# Shaping an antibody Fv against a SUKH-3 immunity protein

The target is the SUKH-3 immunity protein of an Actinoplanes toxin-antitoxin system: MSRHRNWDFAEQLLKVMFPGSTGLTIGGLAPTPHDIWRPFDIEEREDDEVLADLMAECSHLTGPVVVVNDASYTLEYGPHFVDAGRLQEFAESFAADFGSAFISGSMLFVAPATGDIVAADDENLIAHIKGRPAFTLSPHYVEVLDSGPGGPHS

The starting binder is an antibody Fv with heavy and light variable domains: VH: QVQLQQSGPGLVKPSQTLSLTCGISGDSITAEGLLWNWLRQSPSRGLEWLGRTYYRSRWRNDYAVSMKSRITINPDTSRNQFSLQLNSVTPEDTAVYYCARASATYWFTTRNYFDVWGRGTLVTVSS VL: QSVLTQPPSASGTPGQRVTISCSGSSSKSNRYYINWYQQVPGKPPKLLIYYNNKRASGVSDRFSGSKSGTSASLAISGLQSEDEADYYCEASGGSRRHAVFGGGTKLTVL

The predicted pose of the binder on its target:
Amino acid sequence: MSRHRNWDFAEQLLKVMFPGSTGLTIGGLAPTPHDIWRPFDIEEREDDEVLADLMAECSHLTGPVVVVNDASYTLEYGPHFVDAGRLQEFAESFAADFGSAFISGSMLFVAPATGDIVAADDENLIAHIKGRPAFTLSPHYVEVLDSGPGGPHS
Amino acid sequence: QVQLQQSGPGLVKPSQTLSLTCGISGDSITAEGLLWNWLRQSPSRGLEWLGRTYYRSRWRNDYAVSMKSRITINPDTSRNQFSLQLNSVTPEDTAVYYCARASATYWFTTRNYFDVWGRGTLVTVSS
Amino acid sequence: QSVLTQPPSASGTPGQRVTISCSGSSSKSNRYYINWYQQVPGKPPKLLIYYNNKRASGVSDRFSGSKSGTSASLAISGLQSEDEADYYCEASGGSRRHAVFGGGTKLTVL
């Protein structure tokens, strides 16, 4: 199976948060005005500098976070479900765990419980985007996700 | 089956403008996830990406930094083709020029690969 | 070379396995995905491998790619005389959204 982890579940959450979306990608979200995007230098900075600022940009996220980077699609690693309180640890260990850089040209952080999104794109821009909250992810949904098709045990 | 057909003169005098055209059959130039590129190859420089045009919400261009002041790449949707204009050429611009389609598996990224190539056009810059 | 370094030549005998390396020089090279192209003299390049390790349609499974950190490799198993060609790596993505090619490796089949 080329898809990894729970793409179908993550896409269902996105449809609740952003009716009319076409995927867990920046362009798949509902059109966003250009004026919410502001400069965020990824290109000229080292990964540790970028990560520090990116984690600050994500400081308002709570609960489970769906994390998508270029490796999610191009290397077929899928979306990652990470508690907001462990985002920095996840990012710091990503290269050792997955064999590719965490910092990539396109990054998406989605908190379905609040509808908050942080999106960084490959044009050195970042935006905070607000969608409709999905229902709160409970431990029950996490267990179902892990045991179903495309979970961590598949 | 996708094919790229190049046309344009093979001899250009110094200081003039090099102009080439690439016709596309089997795809639309506006297709999502596709990027339309010009490259060149010479013994001294190897393979060198020059720039591209593509449609993502609007027409976009990216040019190699070394070429940015002299290069223009334009789409022509009515003829399903794209062009290269390189101004103020010198003998160092002598090369085989290629047009190429690049594909991206995911439209949100610039992570792409050149999967269809034209046959190449040798352009010699000489007086 | 600013980004990608390849050996200028490689050689092998029929049936042998040969690898061709492609190295980046900076920490940002971990952000790139590597594509590989074969060029037979007189012809345009042909895509072999994309996104580090995915084989292009119609390409023999004798060709494989890998990437670890700043280093990438193209491997050719069961070497054949028709594999004699120039091989280029290309970095896609990361900084400035440019395509950057390695200098190429001339493979000779002895």

The site is rich in acidic side chains. Target Glu43, Glu44, Glu46 and Asp47 face the light chain, while a target loop presents Asp122 and Glu123 to arginines of the antibody. A helical stretch carrying target Asp70, Tyr73 and Thr74, followed by Glu76, meets both chains. Residues are numbered sequentially along each chain, not by an antibody scheme.

All structures and binding outcomes here come from a structure prediction model, not from measurement.

## Light CDR1 and CDR2

What happens with light Arg31Tyr/Lys54Pro?

This mutant is inferior to the starting design by the score and is set aside. Light Arg31 ordinarily forms a salt bridge with target Asp47 and hydrogen bonds to the backbone of target Ile42 and Arg45, while light Lys54 pairs with target Glu76. The mutant cannot be placed reliably on the target, so its contacts are unknown. Removing two positive charges from an acidic interface is a plausible cause, but the effects of the two mutations cannot be separated.

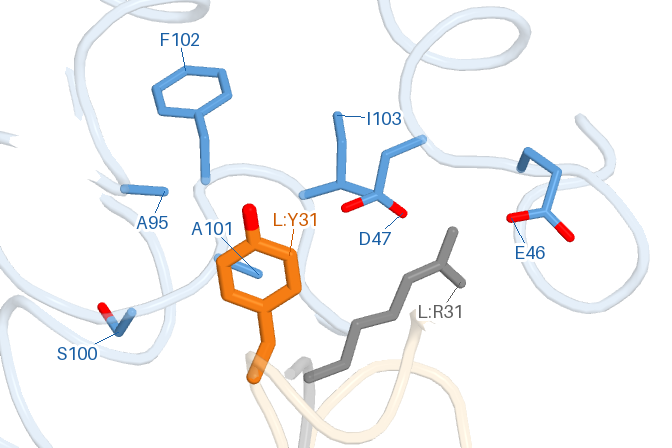
Light Arg31Tyr is laid onto the earlier pose, with the old side chain gray, the new one orange, and target residues including Glu46, Asp47 and Ala101 blue. In every panel, a dashed line is a polar contact in that particular model; the text counts only contacts that most of the models share.

How does light Arg31Tyr/Tyr33Ser fare?

By the score it is inferior, so the starting design stays. Besides giving up the arginine, the mutant removes the ring of light Tyr33, a residue that rests against target Thr74 and hydrogen bonds to it. Serine keeps a hydroxyl but probably lacks the reach to use it in the same way. Again, no dependable pose emerges to check that reading.

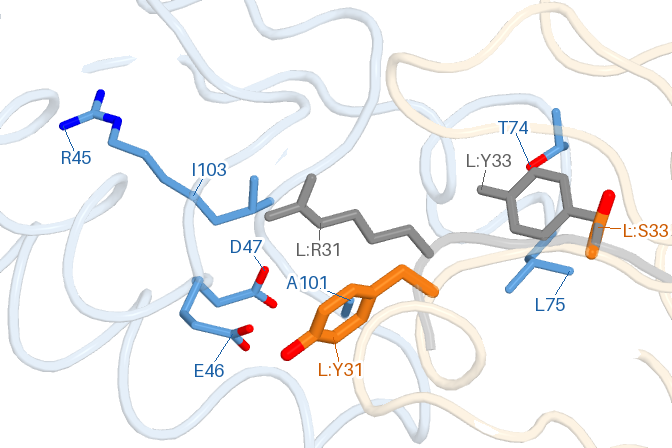
Light Arg31Tyr/Tyr33Ser is overlaid on the earlier pose, with target Arg45, Asp47, Thr74 and Leu75.

## Heavy CDR3 and the light-chain loops

What does heavy Trp107Asp do?

It is superior by the score and becomes the best design so far. The tryptophan lies against target Thr25, whereas the aspartate only grazes target Ile26. Next door, heavy Tyr106 gains packing against target Asp70. Since the new side chain makes so little contact, the benefit may come from removing bulk and letting the loop settle differently.

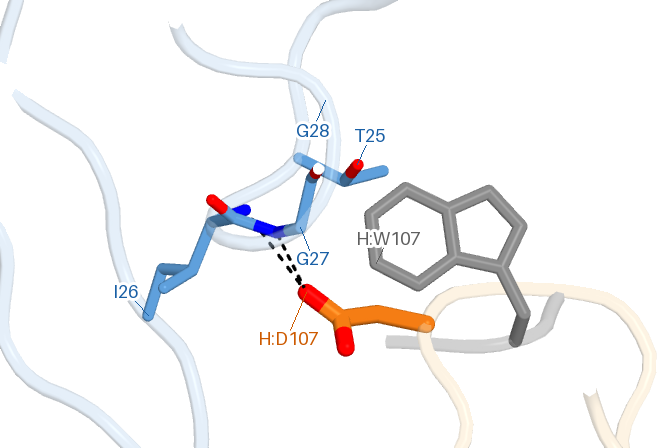
Heavy Trp107Asp is shown beside target Thr25, Ile26, Gly27 and Gly28.

Where does light Asn30Gly leave the design?

The score is about level with the best design so far, and the mutation is not kept. The asparagine just brushes target Ala101, while the glycine forms a hydrogen bond with it, backbone to backbone. Light Arg31 also gains packing against target Asp47. However, light Tyr33 loses its hydrogen bond to target Thr74 and its packing against target Asp70 and Leu75, so gains and losses may cancel.

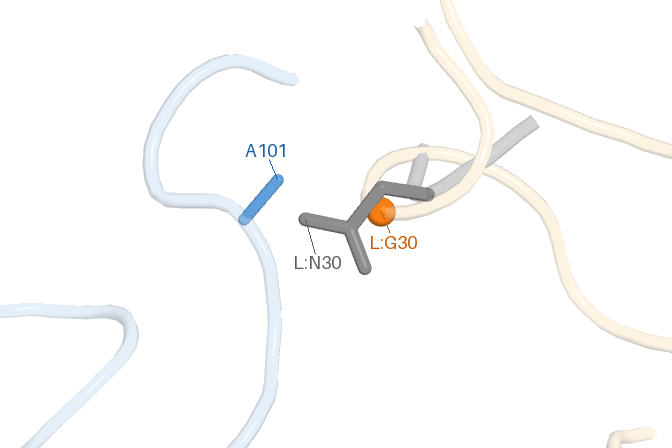
Light Asn30Gly appears next to target Ala101.

What comes of light Ser27Gly/Tyr33Trp?

The pair proves inferior by the score and is dropped. Light Ser27 hydrogen bonds to target Glu46, which glycine hardly reaches. Light Tyr33 hydrogen bonds to target Thr74 and the backbone of target Ala71. Tryptophan sits against target Asp70, Ala71 and Thr74 but makes neither bond. Light Arg96 gains packing against target Asp122 and Glu123, yet the hydrogen bonds lost at the two mutated positions appear to matter more.

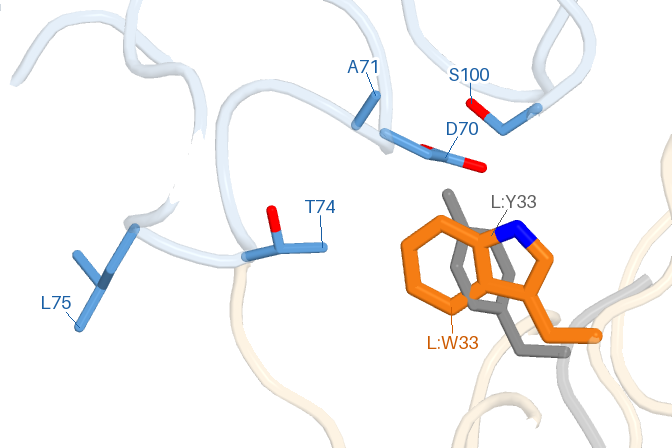
Light Tyr33Trp is drawn with target Asp70, Ala71, Thr74 and Leu75.

How does the design respond to light Gly93Glu?

It is essentially unchanged by the score, and the glycine stays. Neither residue at this light CDR3 position keeps a lasting contact with the target, which may explain why an extra negative charge is tolerated. Heavy Tyr106 loses its packing against target Asp70 at no evident cost.

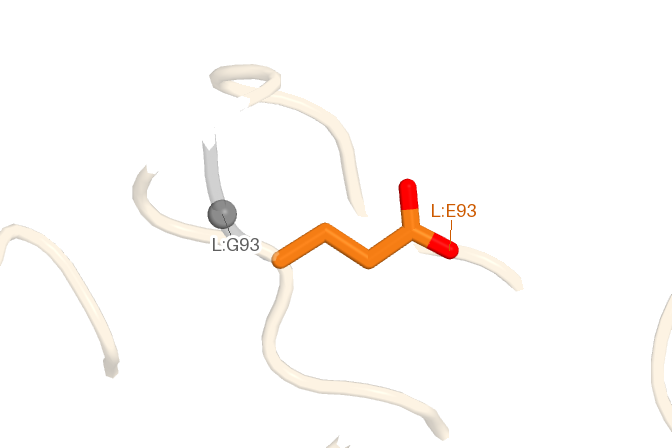
Light Gly93Glu is shown with no target residue near enough to draw.

## Around target Asp70 and Asp47

What is the effect of heavy Tyr106Ser/Arg111His?

The mutant is superior by the score, and both mutations join heavy Asp107 in the best design so far. Heavy Tyr106 contacts target Thr25, Asp70 and Tyr73, with a hydrogen bond to Asp70, whereas serine only skims Thr25. At heavy position 111, a salt bridge to target Asp70 gives way to a histidine hydrogen bond.

Although light Tyr33 loses its packing against target Asp70, heavy Phe108 gains packing against target Thr25, Asp70 and Tyr73, the residues that heavy Tyr106 covered. This suggests that smaller neighbours let one ring occupy the patch well, though neither mutation can be credited alone.

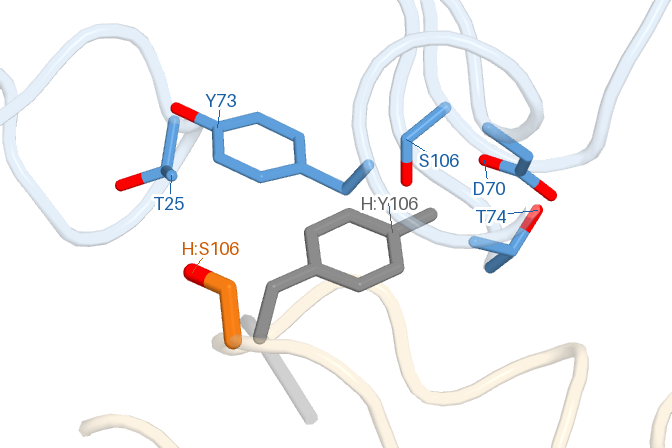
Heavy Tyr106Ser is seen with target Thr25, Asp70, Tyr73 and Thr74.

What follows from heavy Phe108Pro/light Ser27Ala?

The result is inferior by the score and is not carried forward. Heavy Phe108 spans target Thr25, Asp70, Tyr73 and Ser106. Proline keeps only the last of these and adds target Asp122. Light Ser27 by now has just a glancing contact with target Glu46, and alanine has no consistent partner. Loss of the ring is therefore the likelier cause, although the mutant does not isolate it.

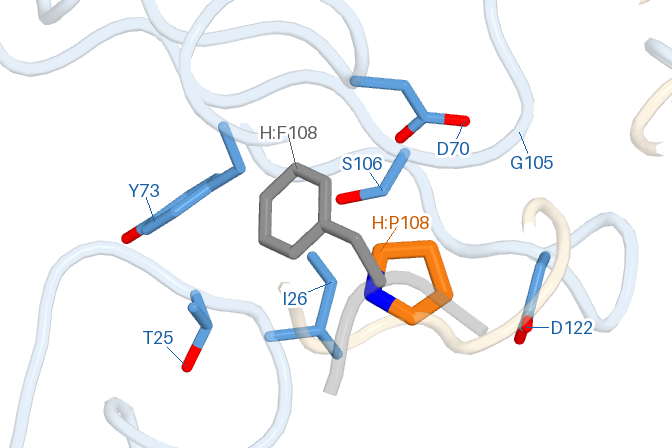
Heavy Phe108Pro is shown among target Thr25, Asp70, Tyr73, Ser106 and Asp122.

How does light Arg31Asn compare?

By the score it is far inferior to the best design so far, so the arginine remains. Asparagine lies against target Ala101 but replaces neither the salt bridge to target Asp47 nor the hydrogen bonds to the backbone of target Ile42 and Arg45. Other light-chain contacts go too, including a hydrogen bond from light Ser95 to target Glu43, and new contacts from heavy Asp107 and Thr109 do not compensate. This single mutation shows that the position matters, probably because arginine combines reach, positive charge and several hydrogen-bond donors.

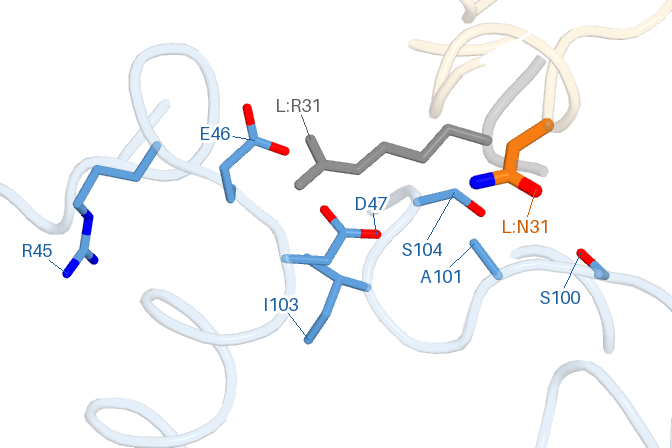
Light Arg31Asn is drawn near target Arg45, Asp47, Ala101 and Ile103.

What does heavy Phe108His bring?

It comes out roughly even by the score and is not adopted. Histidine retains packing against target Asp70, Tyr73 and Ser106, loses target Thr25, and adds a hydrogen bond to Asp70. Taken with the proline mutant, this suggests that a flat aromatic ring suits the position, even a polar one.

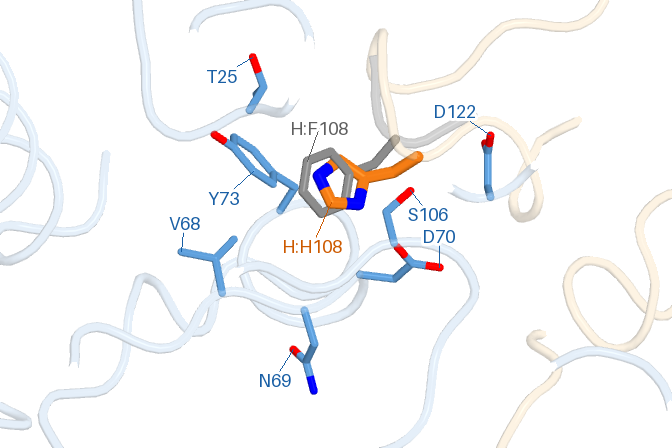
Heavy Phe108His appears with target Thr25, Asp70, Tyr73 and Ser106.

What about heavy Asp107Ala/light Arg31Gln?

This mutant is inferior by a wide margin in the score and is discarded. Alanine removes heavy Asp107, which at this stage hydrogen bonds to the backbone of target Gly27. Glutamine can donate hydrogen bonds but lacks the charge with which light Arg31 pairs with target Asp47. The predicted placement is too uncertain to show new contacts. The outcome fits the other replacements of light Arg31, though the heavy mutation may contribute.

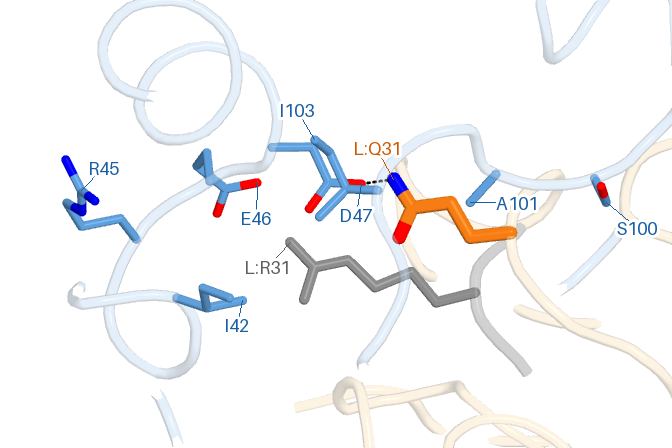
Light Arg31Gln is shown with target Ile42, Arg45, Asp47 and Ala101.

## Around target Asp122, Tyr73 and Thr74

How does heavy Arg56Lys/light Ala99Ser turn out?

Superior by the score, it becomes the best design so far. Arginine and lysine at heavy position 56 both form a salt bridge with target Asp122, and neither residue at light position 99 holds a stable target contact. The direct contacts thus do not explain the gain.

Elsewhere, light Arg96 gains a salt bridge to target Glu44, and light Arg97 a hydrogen bond to the backbone of target Asp122. Heavy Phe108 trades target Ser106 for Thr74, while heavy His111 lets go of target Asp70. A small shift across the interface, from either mutation or both, may be responsible.

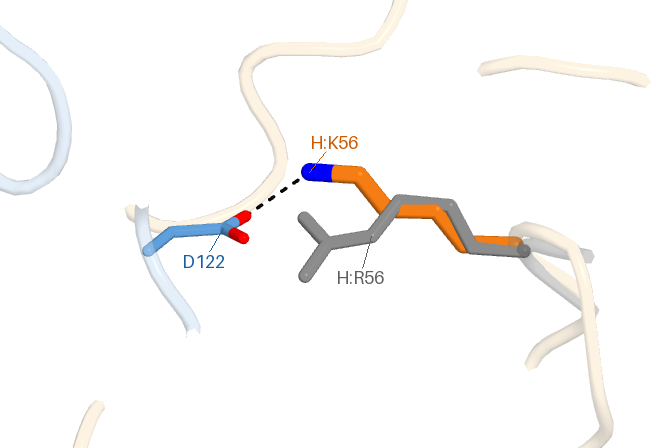
Heavy Arg56Lys is shown by target Asp122, with the old binder laid onto the new pose.

What happens with heavy Thr105Tyr/light Lys54Leu?

The score marks it as far inferior, and neither mutation is kept. Tyrosine at heavy position 105 meets target Tyr73 and Thr74, as threonine does. Leucine at light position 54 gives up the salt bridge to target Glu76 for a faint contact with target Thr74. Light Arg96 also loses its bridge to target Glu44, although heavy Asp107 gains a hydrogen bond to target Thr25. The lost charge pairs are a likely cause, but the added bulk of tyrosine may share the blame.

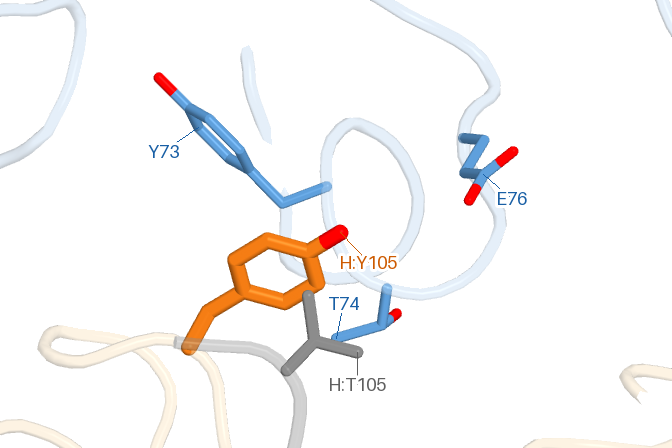
Heavy Thr105Tyr is drawn beside target Tyr73, Thr74 and Glu76.

How does heavy Leu35Lys/Thr105Val perform?

It is inferior by the score, leaving the best design so far in place. Heavy position 35 has no persistent target contact with either side chain, and valine at heavy position 105 still lies against target Tyr73 and Thr74. Heavy Ser106 gains target Tyr73, while heavy Phe108 leaves target Thr74 and picks up Val68 and Asn69. These contacts offer no clear explanation. The lysine might disturb the antibody's own packing, or the threonine hydroxyl might help shape the loop.

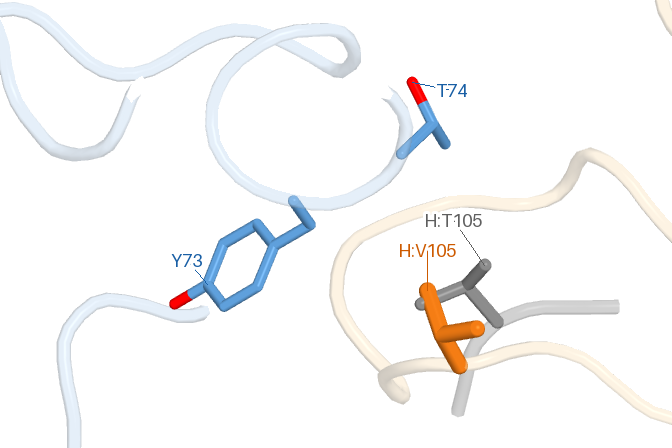
Heavy Thr105Val appears with target Tyr73 and Thr74.

## The interface as a whole

The best design overall carries heavy Arg56Lys/Tyr106Ser/Trp107Asp/Arg111His and light Ala99Ser. It is far superior to the start by the score, and its interface is predicted with confidence.

Its sequence is: VH: QVQLQQSGPGLVKPSQTLSLTCGISGDSITAEGLLWNWLRQSPSRGLEWLGRTYYKSRWRNDYAVSMKSRITINPDTSRNQFSLQLNSVTPEDTAVYYCARASATSDFTTHNYFDVWGRGTLVTVSS VL: QSVLTQPPSASGTPGQRVTISCSGSSSKSNRYYINWYQQVPGKPPKLLIYYNNKRASGVSDRFSGSKSGTSASLAISGLQSEDEADYYCEASGGSRRHSVFGGGTKLTVL

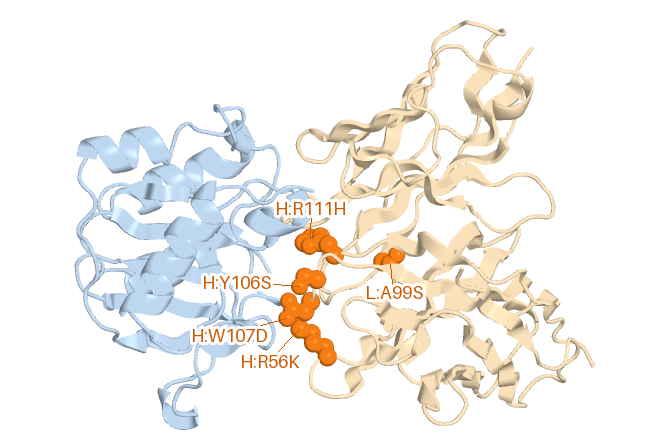
The whole final complex has the target in pale blue and the binder in pale orange, with side chains that differ from the start as orange spheres.

The predictions favor positive side chains facing the target's acids. The clearest case is light Arg31, which engages both target Asp47 and nearby backbone. Light Lys54 pairs with target Glu76, light Arg96 and Arg97 with target Glu44 and Glu43, heavy Lys56 with target Asp122, and heavy Arg58 and Arg60 with target Glu123.

Around target Tyr73 and Thr74, they favor an aromatic ring at heavy position 108, either phenylalanine or histidine, with small polar residues at heavy positions 105 to 107. Light Tyr33 and Tyr51 add packing against target Thr74, and light Tyr33 also supplies a hydrogen bond.

The predictions argue most firmly against replacing light Arg31. On the evidence of paired mutations, they also discourage removing the charge of light Lys54, exchanging light Tyr33 for serine or tryptophan, and putting proline at heavy position 108. Large rings at heavy positions 106 and 107 appear dispensable despite their contacts, as the favored design has small side chains there beside one well-seated ring.